The target is the UPF0102 protein D5R97_07635 from Bacillota.

Target sequence: MALLPFIGIHLTGMGGIQKQVIDRKQVGRVGEREARAYLVKEGYNICDENYTCNKGEIDFVAWDKECLVFIEVRALRSSLNFGKPFESVNWEKQKKLILLSQIYMHYKKISDCSVRFDVVSVLLDESLNLKEIELIKNAF

Starting nanobody, numbered sequentially rather than by an antibody scheme: QVQLVETGGGLVQPGGSLRLSCTASGFTFSLYFMTWYRQAPGKQRELVAVILVGNGRTNYTDSVRGRFTISRDNTKNMVYLQMNSLKPEDTAVYYCNVPIFSSWGQGTQVTVSS

Predicted starting complex, target first:
């Protein structure tokens, strides 16, 4: 009889692959929600969210005064990441966002402005509550 | 159409320097990011450096950071790559490009040999 309770408990918790995928998507959505609120608080004027084209996606496009800013959100869920220093966006991600920003500006017919790339780092606890948020201007 | 012409390559000893130039035409130069790519024999083309519009902010792949400098002159429609402290692994054909366009010039050969 003890084995049946274990099996029942394991069955309710053993959607591991589907739960992992859902958790990652949910972490991303919560991270973007927290980033959005933070960017507005910091005075950014968000003009686009989740801009998508065949080359990829830009999380946020915003004006910080006269500067057009392309923003990458990095959301993590881990109790082990508390206090860790921010790591730079790797070169492959930098290249992709640079390409996407030029696509965005070309098709939106935006010109004659300075351009910047910012990162919002969002750390969530296991319950997806905000633990830490950091805006890194000119991240690359 | 978009035309990109690279010059300034050559043979140089390790530790030497070269300055590459790229003349651009067929588009409004000042509105676009400019890039340098390189392609070594048997390898894929890789992005080396980028220079943005406006304030001219730059970025580089790690293997060249601190040694290479990209710059642009919007009045001459030119982009440059100053390459210092050259190493044999910098040997490649170098191309300038605009990320959104798929036009490529012939490139300019850089050879660093001891």
């Amino acid at each position: 009889m003890a084995l049946l309770p274990f099996i029942g408990i394991h069955l309710t918790g053993m959607g591991g692959i589907q739960k992992q995928v859902i958790d990652r998507k949910q972490v991303g959505r919560v991270g973007e929600r927290e980033a959005r609120a933070y960017l507005v608080k910091e005075g950014y004027n968000i003009c686009d969210e989740n801009y998508t084209c065949n080359k990829g996606e830009i999380d946020f496009v915003a004006w910080d005064k006269e500067c057009l800013v392309f923003i990458e959100v990095r959301a993590l869920r881990s109790s082990l990441n508390f206090g860790k220093p921010f790591e730079s966006v790797n070169w492959e991600k930098q290249k992709k966002l640079i390409l996407l920003s030029q696509i965005y500006m070309h098709y939106k017919k935006i010109s004659d402005c300075s351009v910047r790339f910012d990162v919002v780092s969002v750390l969530l606890d296991e319950s997806l509550n905000l633990k830490e948020i950091e805006l890194i201007k000119n991240a690359f | 159409q978009v035309q990109l012409v690279e010059t300034g390559g050559g043979l140089v000893q390790p530790g030497g320097s070269l300055r590459l130039s790229c003349t651009a035409s067929g588009f409004t130069f000042s509105l676009y990011f400019m890039t340098w790519y390189r392609q070594a024999p048997g390898k894929q083309r890789e992005l080396v450096a980028v220079i943005l519009v406006g304030n001219g902010r730059t970025n580089y792949t790690d293997s060249v950071r601190g040694r290479f400098t990209i710059s642009r002159d919007n009045t001459k429609n030119m982009v440059y790559l100053q390459m210092n402290s050259l190493k044999p692994e910098d040997t490649a054909v170098y191309y300038c490009n605009v990320p959104i366009f798929s036009s490529w010039g012939q490139g300019t050969q850089v050879t660093v040999s001891s």

Nothing here is measured experimentally; all structures and binding effects are computational predictions.

## Variant 1: G54P

G54P places proline in the nanobody's CDR2, where glycine grazes target C113 and S114. The edit is predicted to weaken affinity, so the starting design remains the current lead. No reliable pose emerges. Proline restricts the backbone and may exclude a loop shape that glycine allows.

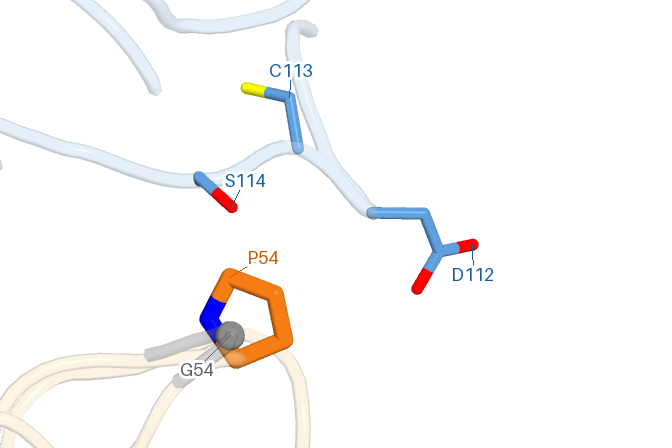
G54P beside target D112, C113 and S114, with the old residue gray, the new one orange and target residues blue. These views use one predicted model apiece and draw its polar contacts as dashes; the text follows the consensus of the predictions, so the two can differ.

## Variant 2: Y32I

Y32I replaces a CDR1 tyrosine that rests against target Q102 and hydrogen-bonds to target H106. Per the model, binding drops sharply relative to the current lead. The variant cannot be placed with confidence. Isoleucine has neither the ring nor the hydroxyl, and either loss could matter.

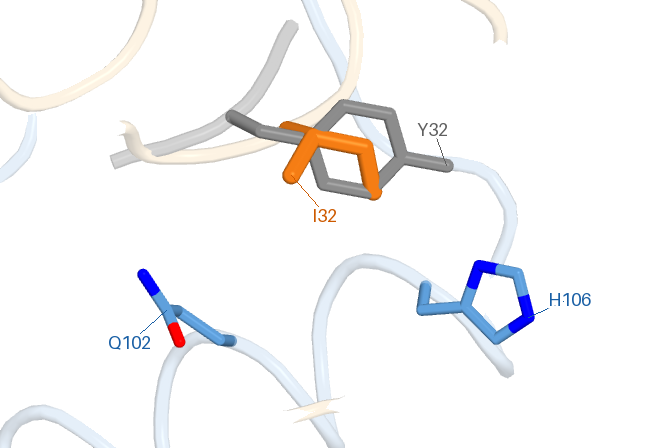
Y32I with target Q102 and H106.

## Variant 3: L52F+V53T

L52F+V53T changes adjacent CDR2 residues: L52 lies against target F117, while V53 brushes target M105, C113 and V115. The predicted effect on binding is strongly favorable, and this variant becomes the current lead.

F52 reaches target I98 as well as F117. T53 makes only glancing contacts, and binder R57 loses its contacts with target N138. The larger ring plausibly covers the hydrophobic patch better, although neither edit is tested alone.

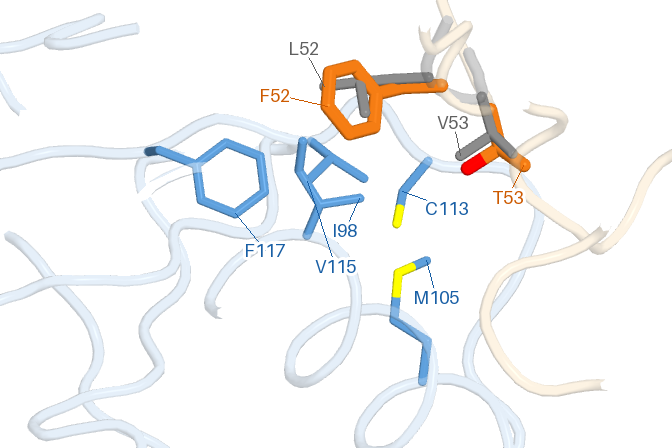
L52F+V53T among target I98, M105, C113, V115 and F117.

## Variant 4: T53E

T53E puts glutamate where threonine lightly touches target M105, C113, S114 and V115. Of the two designs, the current lead is predicted to bind far better. The variant has no dependable pose. A long, charged side chain probably fits poorly among these mostly nonpolar neighbors.

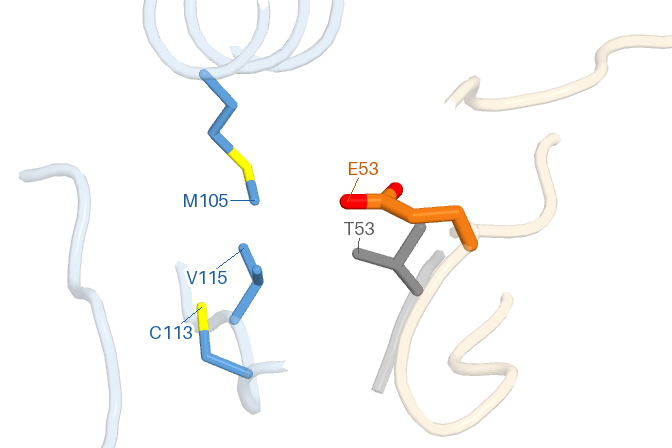
T53E near target M105, C113 and V115.

## Variant 5: Y32L+G54S

Y32L+G54S replaces the tyrosine lying against target Q102 and H106, along with the glycine skimming target C113 and S114. The computed outcome is a large loss of binding.

The nanobody shifts on the target. L32 now grazes target M105, C113 and V115, and S54 hydrogen-bonds to target N138. Binder T28 and L31 gain contacts, but F33 and N55 lose their backbone hydrogen bonds to target Q102 and S114, respectively. The new contacts apparently do not repay those given up.

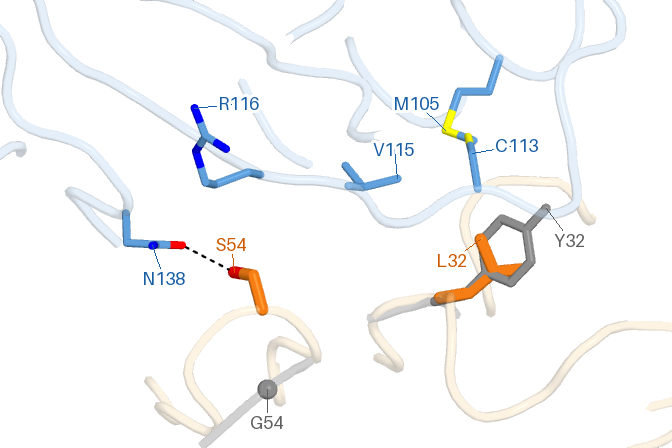
Y32L+G54S with target M105, C113, V115, R116 and N138, the old binder superimposed on the new pose.

## Variant 6: F33L+N59S

In F33L+N59S, the original F33 nestles among target I98, Q102, M105 and V115, while N59 hydrogen-bonds to target Q94. The pair greatly weakens predicted affinity.

L33 retains packing only against target Q102, and S59 merely brushes target W91 and I98. Both smaller side chains seem to fall short of their former partners, though their shares of the loss cannot be separated.

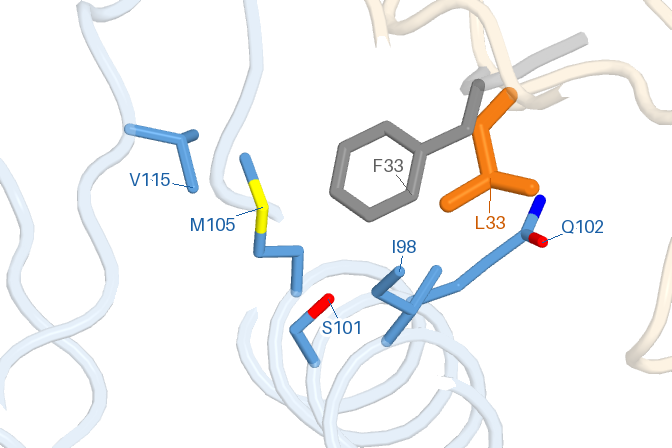
F33L with target I98, S101, Q102, M105 and V115.

## Variant 7: F33V+N55G

F33V+N55G removes the same ring from target I98, Q102, M105 and V115, and replaces an asparagine that meets target S114 through packing and a backbone hydrogen bond. Modelled binding falls far below that of the current lead. No convincing pose is found. Valine probably cannot span the ring's patch, and glycine may loosen CDR2.

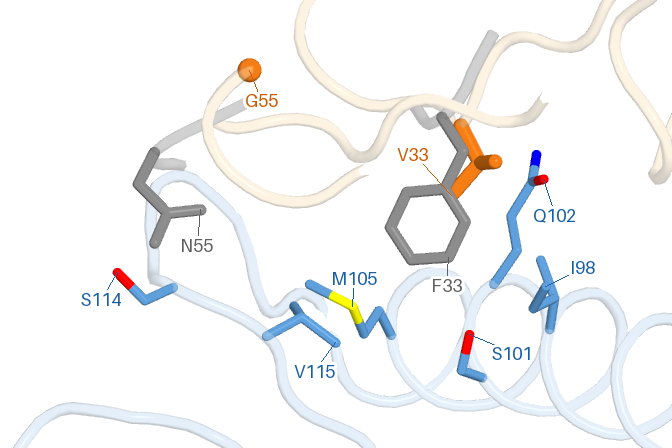
F33V+N55G with target I98, S101, Q102, M105, S114 and V115.

## Variant 8: Y32K

Y32K substitutes lysine for the tyrosine that contacts target Q102 and hydrogen-bonds to target H106. Evaluated for binding, the edit is predicted to be strongly unfavorable. The pose is uncertain. Lysine can donate hydrogen bonds, so that ability alone seems a poor substitute for a flat ring with a well-positioned hydroxyl.

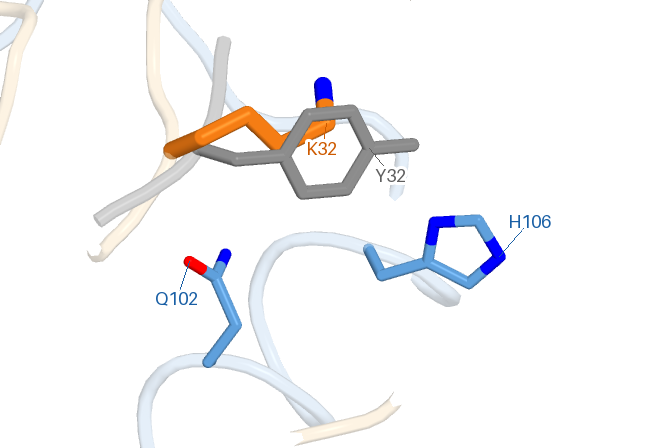
Y32K overlaid on the earlier design's pose, beside target Q102 and H106.

## Variant 9: Y32G+F52K

Y32G+F52K replaces the ring against target Q102 and H106 and the ring against target I98 and F117. Between this variant and the current lead, the lead is by far the better predicted binder. The variant has no trustworthy placement. Glycine leaves nothing to pack, and lysine brings charge to a hydrophobic patch; either could be responsible.

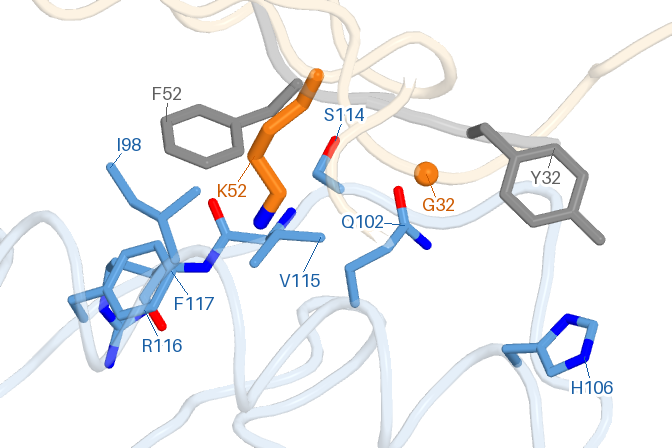
Y32G+F52K overlaid on the earlier design's pose, with target residues including I98, Q102, H106 and F117.

## Variant 10: F52I+N59I

F52I+N59I introduces isoleucine where F52 meets target I98 and F117 and where N59 hydrogen-bonds to target Q94. The predicted outcome is a large loss of binding.

I52 contacts target V115 and F117, while I59 lies against target W91, I98, F117 and F140. The bond to Q94 is gone, as is binder N55's backbone bond to target S114. Added hydrophobic contact apparently does not make up for the missing ring and polar interactions.

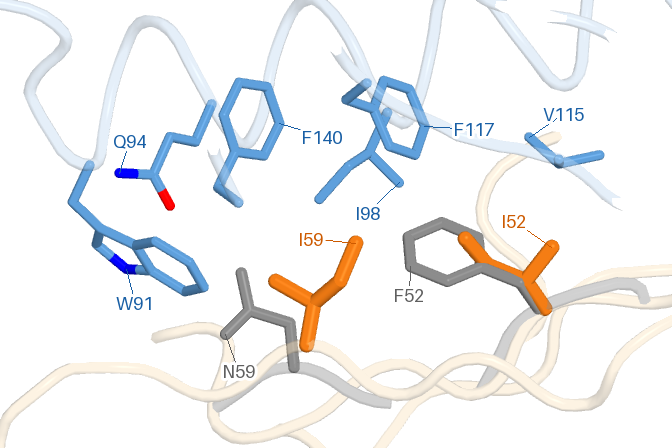
F52I+N59I among target W91, Q94, I98, V115, F117 and F140.

## Variant 11: T53P+N55G

T53P+N55G alters the threonine skirting target M105 and C113 through V115, and the asparagine held against target S114. The edits are expected to weaken affinity severely. No clear pose results. Stiffening one backbone position while freeing another may distort the CDR2 turn.

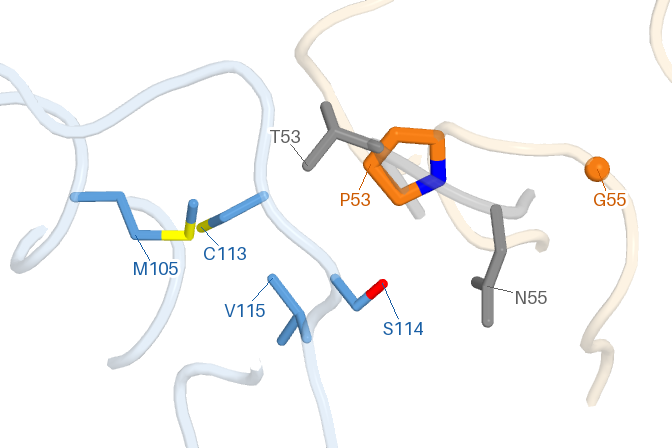
T53P+N55G beside target M105, C113, S114 and V115.

## Variant 12: L31S

L31S shortens a CDR1 leucine that leans on target S111. Per the model, binding moves upward, and L31S joins L52F+V53T in the current lead.

S31 itself only grazes target Q102, S111 and D112. Hydrogen bonds appear elsewhere: binder S30 to target D112, binder T53 to the target C113 backbone, and binder R57 to target N138. Removing bulk may let both loops settle against the target, which would make the benefit indirect.

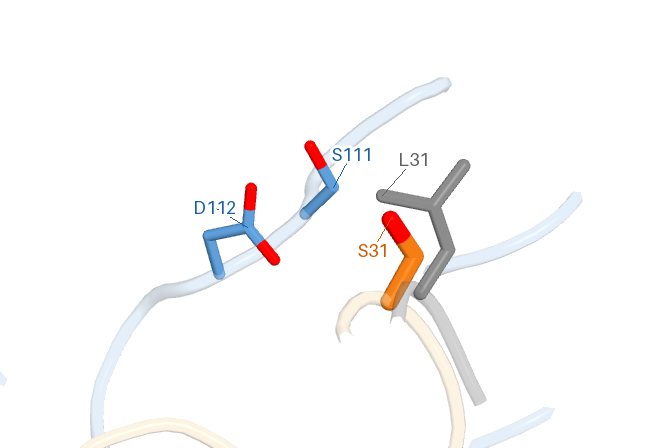
L31S next to target S111 and D112.

## Variant 13: F52Y

F52Y adds a hydroxyl to the ring that now touches target I98, V115 and F117. The computed effect on binding is about neutral, and the current lead keeps F52.

Y52 still meets target I98 and F117. Binder R57 gains contact with target R116 but loses a hydrogen bond to the target F140 backbone. The shared aromatic ring appears to be the useful feature.

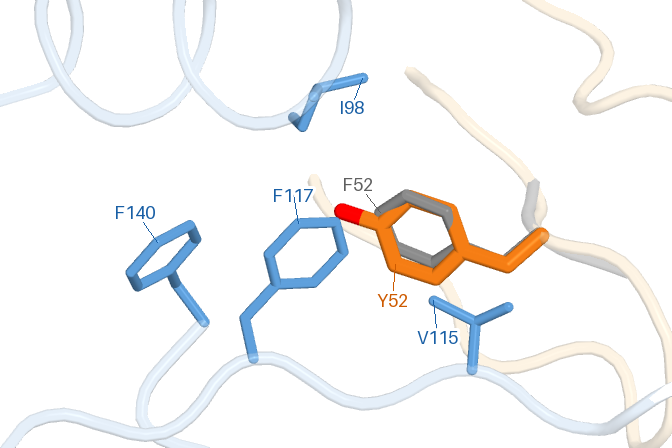
F52Y with target I98, V115, F117 and F140.

## Variant 14: T53Q

T53Q replaces the threonine now hydrogen-bonded to the backbone of target C113. Of the two designs, the current lead is much the stronger predicted binder.

Q53 only skims target M105 and C113. Binder I100 gains a backbone hydrogen bond to target Q102, but binder S30 and N55 lose their bonds to target D112 and S114. Because glutamine is uncharged, this suggests that excess length, and not just glutamate's charge, is a problem here.

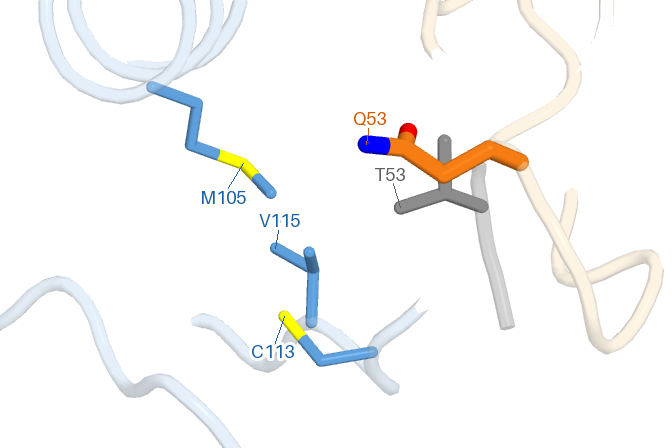
T53Q near target M105, C113 and V115.

## Variant 15: N55D+S102D

N55D+S102D changes binder N55, which sits against target S114, and binder S102, a CDR3 residue with no stable target contact. The predicted outcome is a gain in binding, and both edits enter the current lead.

D55 keeps the packing and backbone bond to target S114 and adds a side-chain hydrogen bond to it. Binder R57 gains contact with target R116, while D102 finds no steady partner. Aspartate's strength as a hydrogen-bond acceptor offers an explanation at position 55, but a contribution from D102 cannot be excluded.

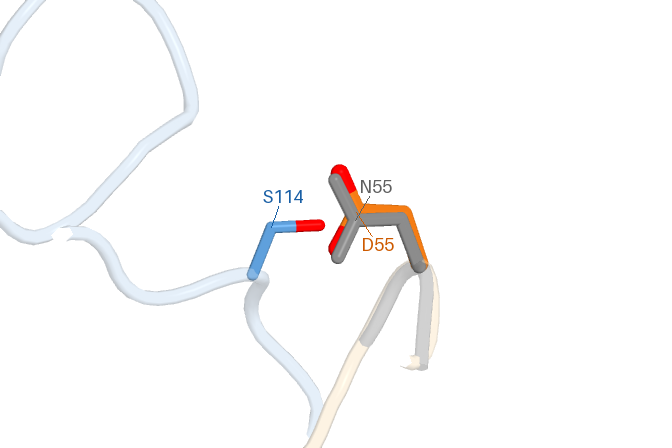
N55D beside target S114.

## Variant 16: T53L+R57W

T53L+R57W replaces the threonine bonded to target C113 and an arginine that lies along target R116 while hydrogen-bonding to target N138 and the V115 backbone. The pair sharply weakens predicted affinity. The complex cannot be modelled reliably. Bulky hydrophobic side chains probably cannot reproduce these polar links and may crowd the loop.

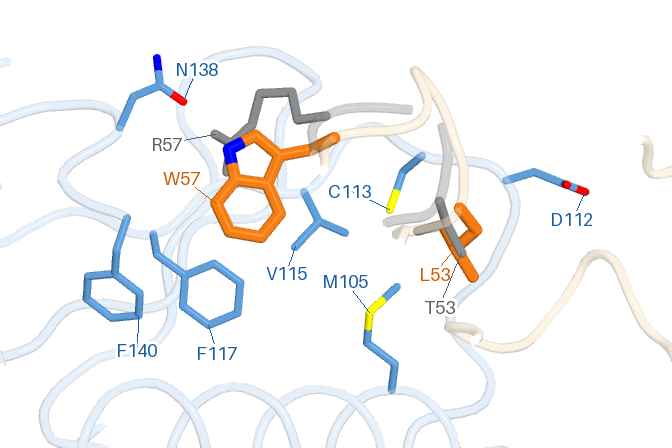
T53L+R57W with target residues including M105, C113, V115 and N138.

## Variant 17: T53S+I100P

T53S+I100P trims the threonine bonded to target C113 and replaces a CDR3 isoleucine resting on target Q102, I103 and H106. Modelled binding moves steeply downward from the current lead.

S53 makes no lasting contact despite its hydroxyl, and P100 misses target I103. Binder T61 and F101 gain interactions, but S30, F33 and F52 lose some. Threonine's methyl may help orient its hydroxyl, and proline may reshape CDR3; the pair leaves both explanations open.

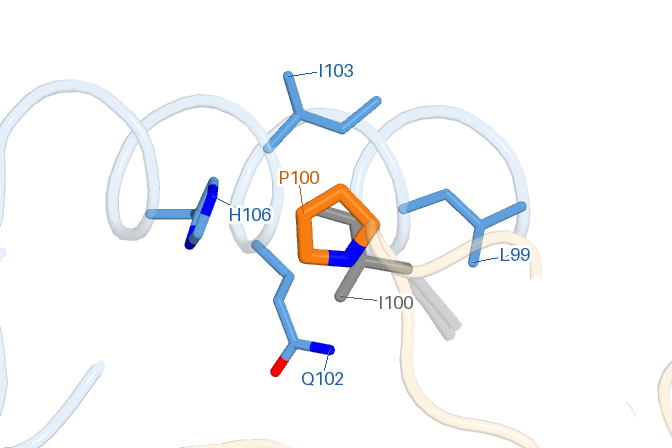
I100P with target L99, Q102, I103 and H106.

## Variant 18: S30P+R57A

S30P+R57A removes the serine hydrogen-bonded to target D112 and the arginine engaging target V115, R116 and N138. The prediction for binding is unfavorable, so the current lead stands. P30 only brushes D112, and A57 has no consistent contact. Lost hydrogen bonds at either site could explain the decline.

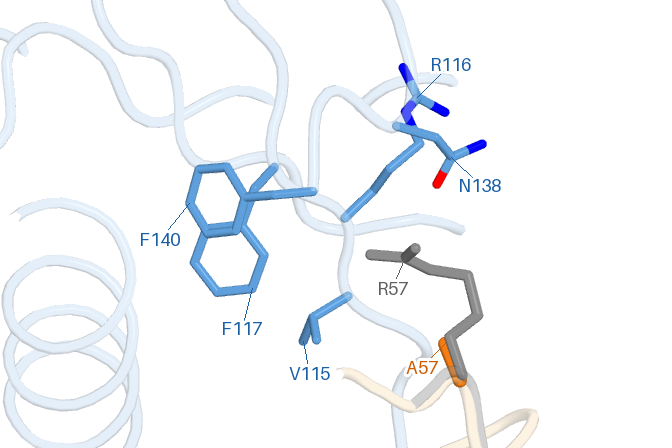
R57A with target V115, R116, F117, N138 and F140.

## The resulting design

The best design is variant 15, which carries L31S+L52F+V53T+N55D+S102D. It has a confidently modelled interface and is predicted to bind far better than the starting nanobody.

Final sequence: QVQLVETGGGLVQPGGSLRLSCTASGFTFSSYFMTWYRQAPGKQRELVAVIFTGDGRTNYTDSVRGRFTISRDNTKNMVYLQMNSLKPEDTAVYYCNVPIFDSWGQGTQVTVSS

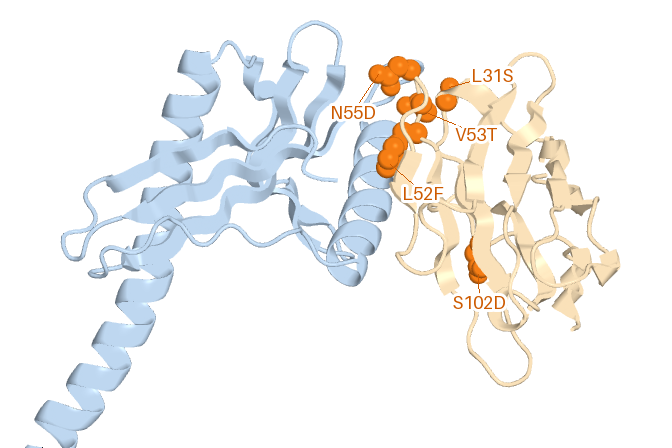
The final complex, with the target pale blue, the binder pale orange and side chains that differ from the start as orange spheres.

## What the predictions favor

The predictions favor aromatic residues at the center of this interface. Binder Y32 meets target Q102 and H106, and F33 spans target I98, S101, Q102, M105 and V115. Phenylalanine or tyrosine at binder position 52 covers target I98 and F117. Binder I100 extends the nonpolar packing to target I103. Binder L47, V50, T61 and P99 also contact the target's helical surface, but their preferences are untested.

Along the target's loops and strand, polar residues of the proper size are favored. A small serine suits binder position 31, with neighboring S30 bonding to target D112. Binder T53 and G54 bond to the target C113 backbone, D55 to target S114, R57 to target V115 and N138, and N59 to target Q94.

The predictions argue against removing the rings at binder positions 32, 33 and 52, lengthening the side chain at 53, putting proline in the CDR2 turn, or trading hydrogen bonds for hydrophobic bulk. The preferences at binder positions 30, 33, 55, 57, 59 and 100 rest on paired edits and are less certain, as is the need for a ring at 52.